Biochemist: The surface this nanobody covers is a patch of beta strands and neighbouring loops on a DUF6916 family protein from Sphingomonas.

The target is: MTEELLPRPMVLEEFTPLVGKIVRVDCEPRNVDLTLVEAAPLPDRGATPRPPFVVIFHSDPKVKLLAGIYAMRSGSFGPALVYLENTVPPRDAVPGHYYQAVFN

The starting binder is: QVQLQESGGGLVQAGGSLRLSCAASGSTSKFLYMGWYRQAPGKEREQVAGIYLTGGTNYADSVKGRFTISRDNDTVYLQMNSLKPEDTAVYYCAAYTLLSAYRGRSSPYWGQGTQVTVSS

Folding the sequences together gives this model.
Amino acid sequence: MTEELLPRPMVLEEFTPLVGKIVRVDCEPRNVDLTLVEAAPLPDRGATPRPPFVVIFHSDPKVKLLAGIYAMRSGSFGPALVYLENTVPPRDAVPGHYYQAVFN
Amino acid sequence: QVQLQESGGGLVQAGGSLRLSCAASGSTSKFLYMGWYRQAPGKEREQVAGIYLTGGTNYADSVKGRFTISRDNDTVYLQMNSLKPEDTAVYYCAAYTLLSAYRGRSSPYWGQGTQVTVSS
Repeated sequence: MTEELLPRPMVLEEFTPLVGKIVRVDCEPRNVDLTLVEAAPLPDRGATPRPPFVVIFHSDPKVKLLAGIYAMRSGSFGPALVYLENTVPPRDAVPGHYYQAVFN
Repeated sequence: QVQLQESGGGLVQAGGSLRLSCAASGSTSKFLYMGWYRQAPGKEREQVAGIYLTGGTNYADSVKGRFTISRDNDTVYLQMNSLKPEDTAVYYCAAYTLLSAYRGRSSPYWGQGTQVTVSS
């Protein structure tokens, strides 16, 4: 029996407790662990149904995800569908790959 | 205030072993990456080994197969086996806080170093 995972709205407060924790992303050939390194509000211009925010993730250098929609889980969080895309790391950043999920 | 305290350095004969430890205190956040660096007299500081929060590791080519890094929360260890005189250096622990790709970045915290001397 297959449970269908559907998109749902999410809020910043679901992610702030996960900062500094490992999240697992379902993907092939094997599931991937990321670290949630930041969750922060974005400027709110009143054009979105909920306050916008961004979440930043890191993977070690040996792990690289392509942009796409992933089922993500961490402890009691999820599974939830999250769109991840690559983002530019800060100068002198710890090696690895950085991803963002933008919610608006 | 974050403080890093190294221990386990000392004098050892070639072929011997040492285990370095580094304990972090004073932090309310996890470290994304912790590692060991070393600096021999007259040389630049070089990375020896590192470990990510997710468990991924990396090693300098000169120590692969001889050194093993491990991590227990905010404490990082370096098991050094089959030591050579070329491993003589001050070993530094470094810890990198979580990064803010959107708002800035963090710099590493450094320990004061521990001397490792390998005699022939």

How do they meet?

Structural biologist: All three CDR loops take part. Numbering runs sequentially along each chain, with no antibody scheme. Every structure and every verdict on binding here is computed, not measured.

Biochemist: What does the first step, K30S/S100A, do?

Structural biologist: It is predicted to strengthen binding and becomes the baseline. In CDR1, Lys30 rests against target Gly20, whereas Ser30 hydrogen-bonds to its backbone. In CDR3, Ala100 gives up serine's hydrogen bond to target Glu38. Nearby, binder Tyr102 gains packing against Glu38 while Leu99 and Ala101 lose contacts. The new bond may outweigh the losses, but neither mutation is isolated.

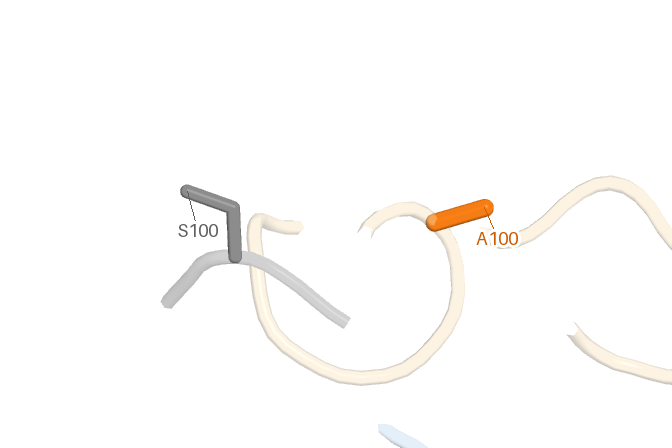
S100A is shown with the old side chain gray and the new one orange; target residues, otherwise blue, are too distant to be drawn. These views use one predicted model apiece and draw its polar contacts as dashes; the text follows the consensus of the predictions, so the two can differ.

Biochemist: And Y52R/Y96H/Y102G?

Structural biologist: Predicted binding weakens greatly, and the binder has no reliable placement. In the baseline, Tyr52 of CDR2 lies against target His58, Asp60, Pro61 and Val94 and hydrogen-bonds to the Pro95 backbone. In CDR3, Tyr96 meets target Val94, and Tyr102 meets target Glu38 and Ile56. Replacing these rings together probably removes too much packing.

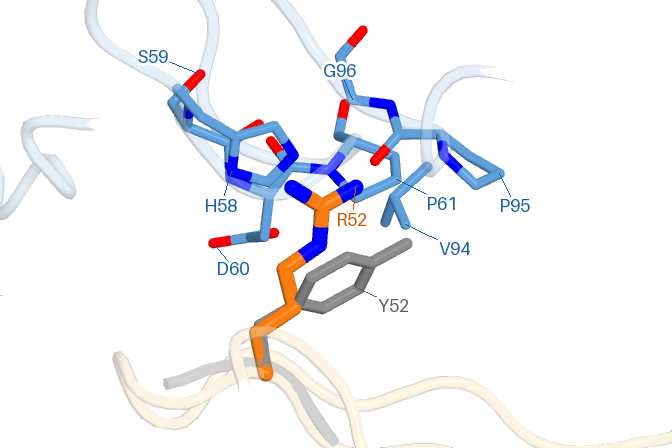
Y52R is overlaid on the earlier pose beside target His58, Asp60, Pro61 and Pro95.

Biochemist: What about L98T/P108L?

Structural biologist: This is predicted to weaken binding sharply, leaving the pose uncertain. Binder Leu98 covers target Val19, Gly20 and Val37, a nonpolar patch that threonine's hydroxyl may suit poorly. Pro108, also in CDR3, has no lasting contact but could shape the loop.

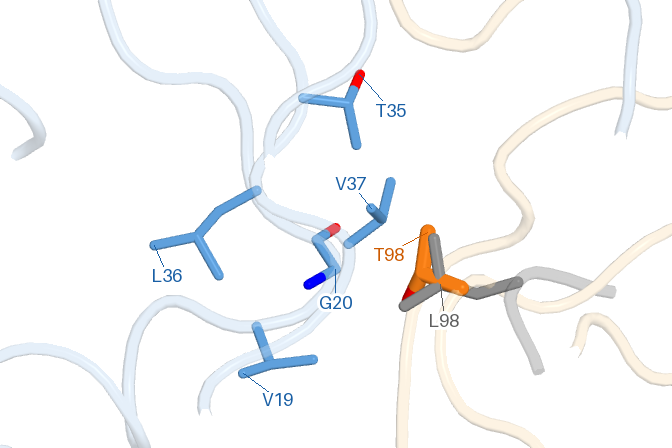
L98T appears with target Val19, Gly20 and Val37.

Biochemist: How does S30R/T54P/Y102N fare?

Structural biologist: Binding is expected to be far weaker, with no dependable complex to inspect. Arginine may forfeit Ser30's bond to target Gly20, proline may distort CDR2 where Thr54 meets target Asp33 and Leu34, and asparagine lacks the ring that reaches target Ile56.

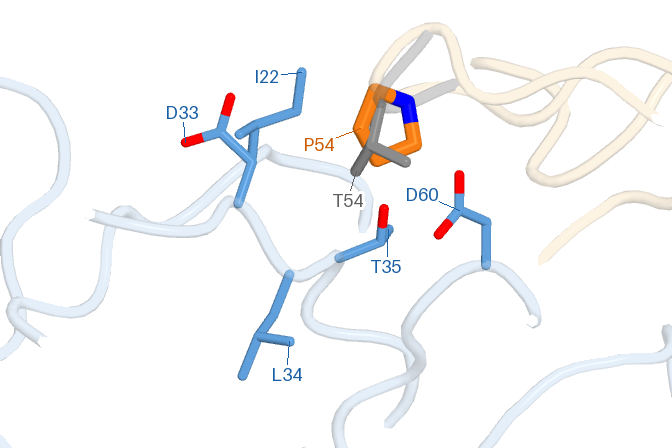
T54P is drawn near target Asp33 and Leu34.

Biochemist: What happens with T57L/R103M?

Structural biologist: The pair is predicted to weaken binding. In CDR2, Thr57's backbone hydrogen bond to target Lys62 gives way to a glancing touch from leucine. In CDR3, Arg103's salt bridge with target Glu38 disappears, and the neutral methionine only brushes target Pro90. Greasier side chains apparently do not repay those polar losses.

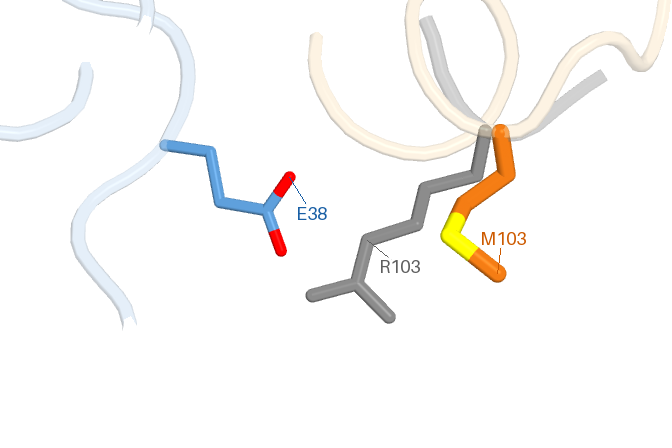
R103M is shown beside target Glu38.

Biochemist: And the step L98R/A101H?

Structural biologist: Modelled binding falls steeply, and no convincing pose emerges. Arginine brings a charge to the patch around target Val19 and Val37, which is probably costly. Binder Ala101 only grazes target Ala93 and Tyr98, but there may be too little room for histidine.

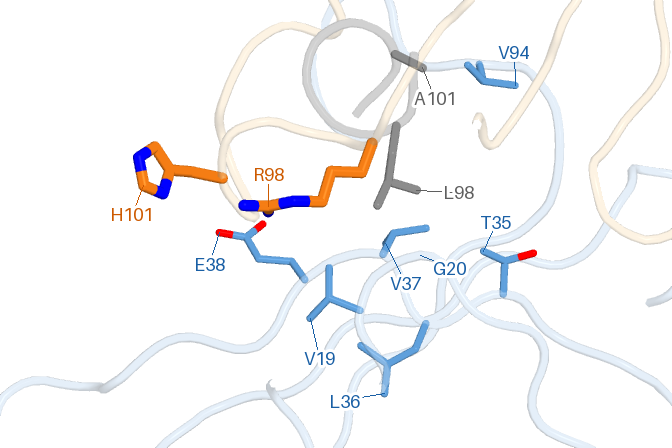
L98R/A101H appears with target Val19, Val37, Glu38 and Val94.

Biochemist: What comes of T54F/Y96V/S106L?

Structural biologist: It is predicted to weaken binding greatly, with the placement unresolved. Phenylalanine may crowd target Asp33 and Leu34, while valine may fall short of target Val94, which Tyr96 reaches. Ser106 in CDR3 only skims that target loop in the baseline.

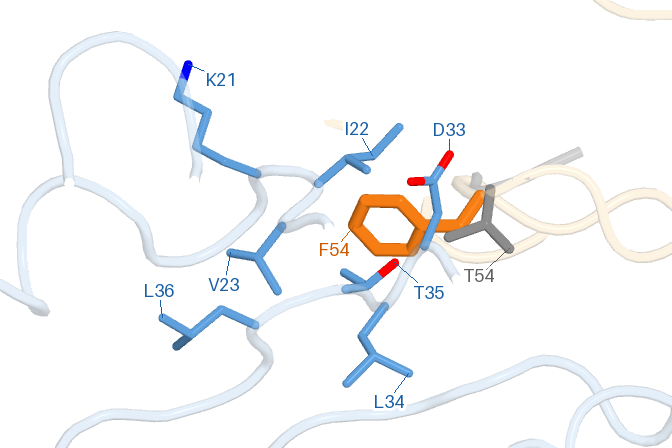
T54F is laid onto the earlier pose near target Ile22, Asp33 and Leu34.

Biochemist: How about T54S/G104Q?

Structural biologist: Weaker binding is predicted. Without threonine's methyl group, Ser54 trades packing on target Asp33 and Leu34 for faint touches. Gln104 in CDR3 finds no steady partner, where glycine brushes target Pro90 and Asp92. Binder Arg105 gains a salt bridge to Asp92, but binder Thr57 loses its bond to target Lys62.

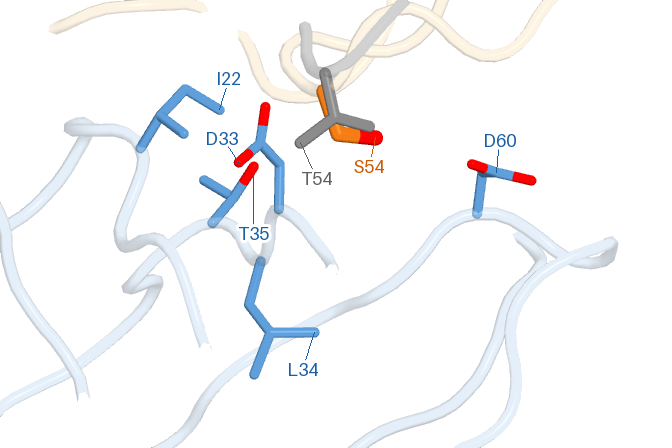
T54S is shown among target Ile22, Asp33, Leu34, Thr35 and Asp60.

Biochemist: What does L32I/Y33K/T57A do?

Structural biologist: Computed binding is much weaker, and the pose is unreliable. In CDR1, Leu32 nestles among target Thr35, Val37, His58 and Val94, and Tyr33 also leans on Val94. Isoleucine's different branching may fit badly, though either other mutation could contribute. Thr57 bonds through its backbone, which alanine retains.

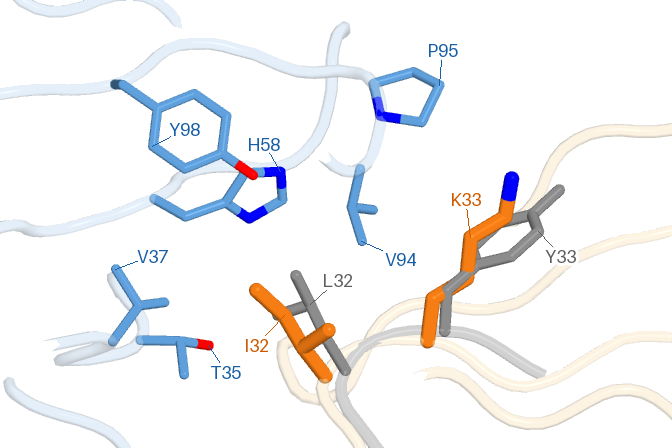
L32I/Y33K appears with target Thr35, Val37, His58 and Val94.

Biochemist: And Y96W/L98V/S106G?

Structural biologist: These mutations are predicted to strengthen binding and form the new baseline. Trp96 keeps the contact with target Val94, using a broader ring. Val98 loses target Val19 but still covers Gly20 and Val37, and Gly106 sheds serine's faint contacts. Binder Ser30 and Tyr102 gain packing on target Gly20 and Pro89, respectively. The loops may settle more snugly, though no single mutation can be credited.

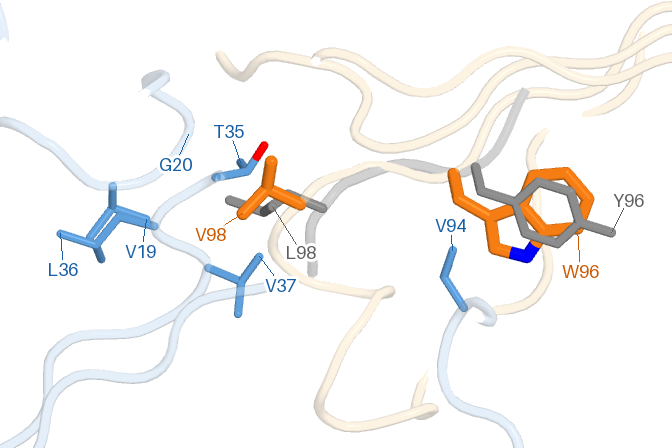
Y96W/L98V is drawn with target Val19, Gly20, Val37 and Val94.

Biochemist: What follows from R103M/G104N?

Structural biologist: Predicted binding weakens. Arg103 both packs and pairs its charge with target Glu38, which methionine hardly reaches. Asn104 loses glycine's light touch on target Asp92. Both steps containing R103M fare worse, suggesting that the salt bridge matters.

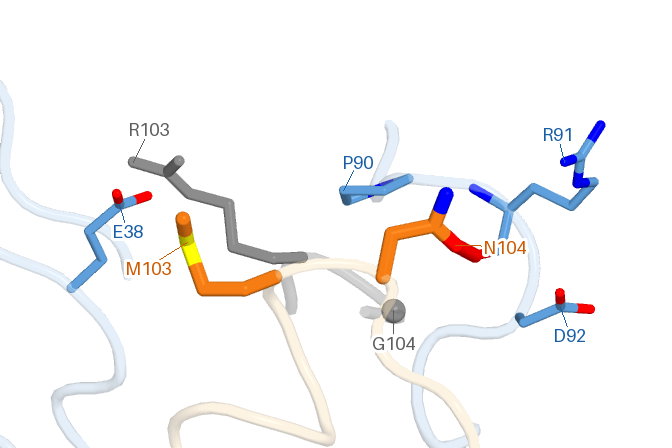
R103M/G104N is shown near target Glu38, Pro90 and Asp92.

Biochemist: How does L32N/L53Y/V98L compare?

Structural biologist: A large loss of binding is predicted, without a trustworthy pose. Asparagine puts a polar amide into Leu32's site by target Val37 and Val94, and tyrosine may be too bulky where Leu53 of CDR2 meets target Ile22. Leu98 is accommodated in earlier baselines, so it seems less suspect.

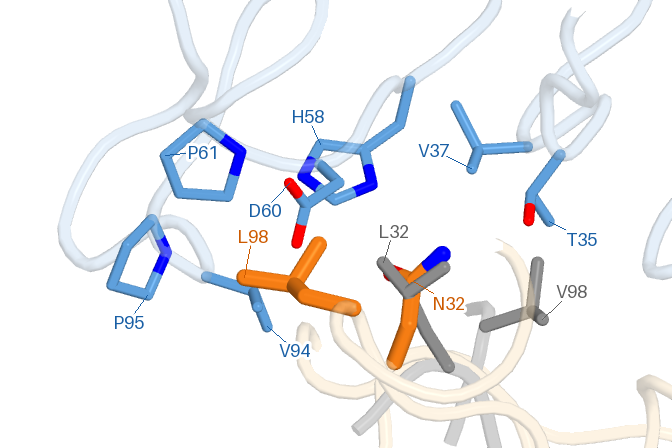
L32N/V98L appears with target Thr35, Val37, His58 and Val94.

Biochemist: What about S30D/L53F?

Structural biologist: That is predicted to weaken binding severely, and the complex is poorly defined. Aspartate lacks the hydroxyl that lets Ser30 donate a hydrogen bond to the backbone of target Gly20. Phenylalanine, like tyrosine, may crowd target Ile22. Either could be responsible.

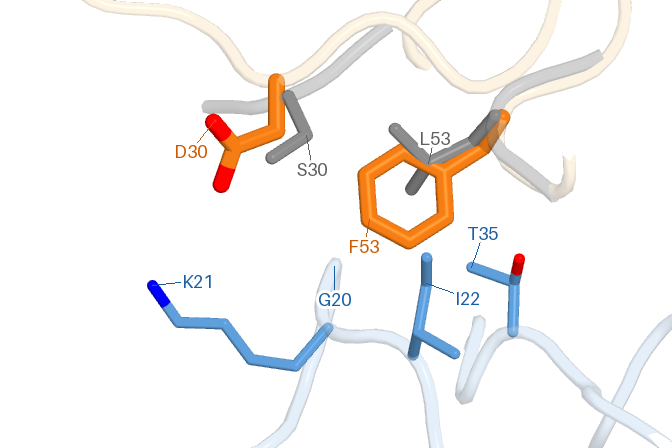
S30D/L53F is overlaid on the earlier pose beside target Gly20, Ile22 and Thr35.

Biochemist: And G56K/Y102V?

Structural biologist: Expected binding drops far below the baseline. Binder Tyr102 spans target Val37, Glu38, Ile56, Pro89, Pro90 and Tyr98, whereas valine keeps only Val37 and Glu38. Binder Ala101 loses its packing and backbone hydrogen bond with target Val94, and binder Thr54 slips off target Leu34. Lys56 in CDR2 packs against target Asp60, which glycine only grazes, but apparently cannot compensate.

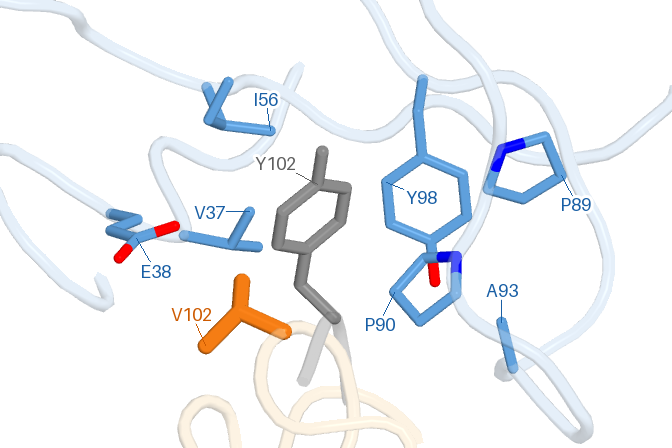
Y102V is shown among target Val37, Glu38, Ile56, Pro89, Pro90 and Tyr98.

Biochemist: What happens with T54E/Y102F?

Structural biologist: Binding is predicted to weaken greatly, with no secure placement. Glutamate may be repelled by target Asp33, against which Thr54 sits. Phenylalanine keeps Tyr102's ring but drops its hydroxyl, and the cost of that alone is unknown.

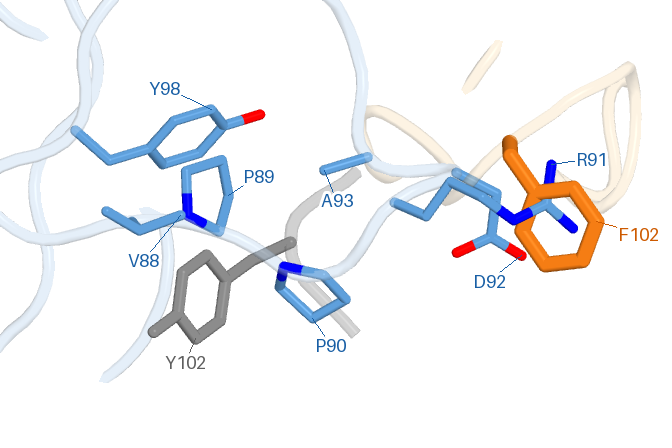
Y102F is laid onto the earlier pose near target Pro89, Pro90 and Tyr98.

Biochemist: How about Y33R/T97S?

Structural biologist: This step is predicted to strengthen binding and is kept. Arg33 lies against target Val94 as tyrosine does, perhaps through its aliphatic stem. Position 97 in CDR3 has no stable contact before or after. The contacts do not explain the gain.

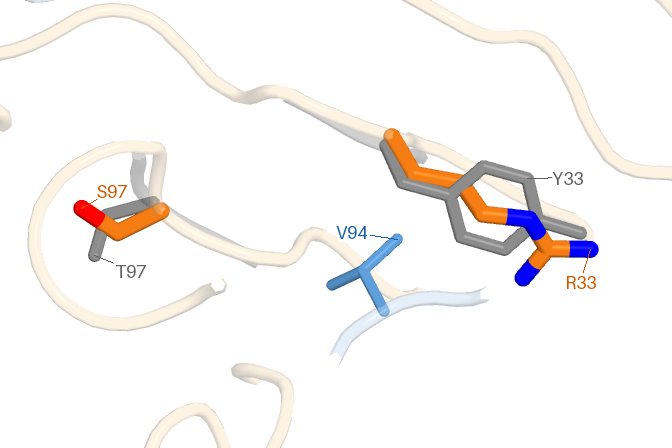
Y33R/T97S appears with target Val94.

Biochemist: Which design is best overall?

Structural biologist: The one carrying K30S/Y33R/Y96W/T97S/L98V/S100A/S106G. It is predicted to bind far more strongly than the start, with a confidently modelled interface.

Its sequence is: QVQLQESGGGLVQAGGSLRLSCAASGSTSSFLRMGWYRQAPGKEREQVAGIYLTGGTNYADSVKGRFTISRDNDTVYLQMNSLKPEDTAVYYCAAWSVLAAYRGRGSPYWGQGTQVTVSS

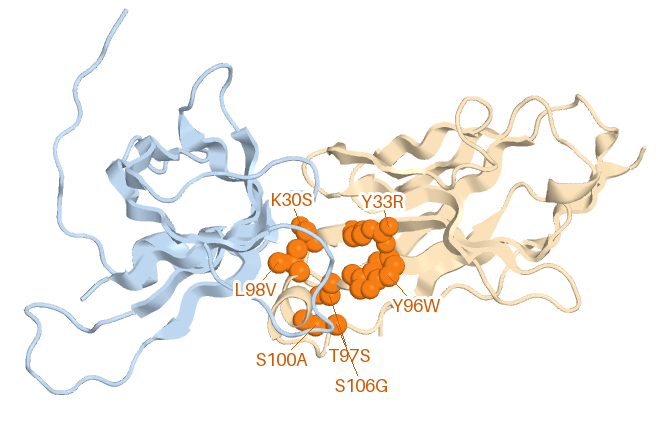
The whole final complex shows the target in pale blue and the binder in pale orange, with side chains that differ from the start as orange spheres.

Biochemist: So what does this target want from a binder?

Structural biologist: The predictions favor compact nonpolar side chains over the strands: binder Leu32 and Val98 around target Val37, and binder Leu53 on target Ile22 and Thr35. They favor aromatics by the loops: binder Tyr52 at target His58 and Pro61, Trp96 at target Val94, and Tyr102 across target Ile56, Pro89, Pro90 and Tyr98. Binder Arg33 and the small Ala101 help enclose Val94.

The preferred polar contacts are Ser30 to the target's Gly20 backbone, Thr57's backbone to target Lys62, and positive Arg103 to target Glu38, with a small, neutral Thr54 beside target Asp33.

Since the mutations come in groups, the warnings are inferences: avoid polar residues at binder positions 32 and 98, rings at 53, replacing Thr54, shrinking Tyr102 and neutralizing Arg103.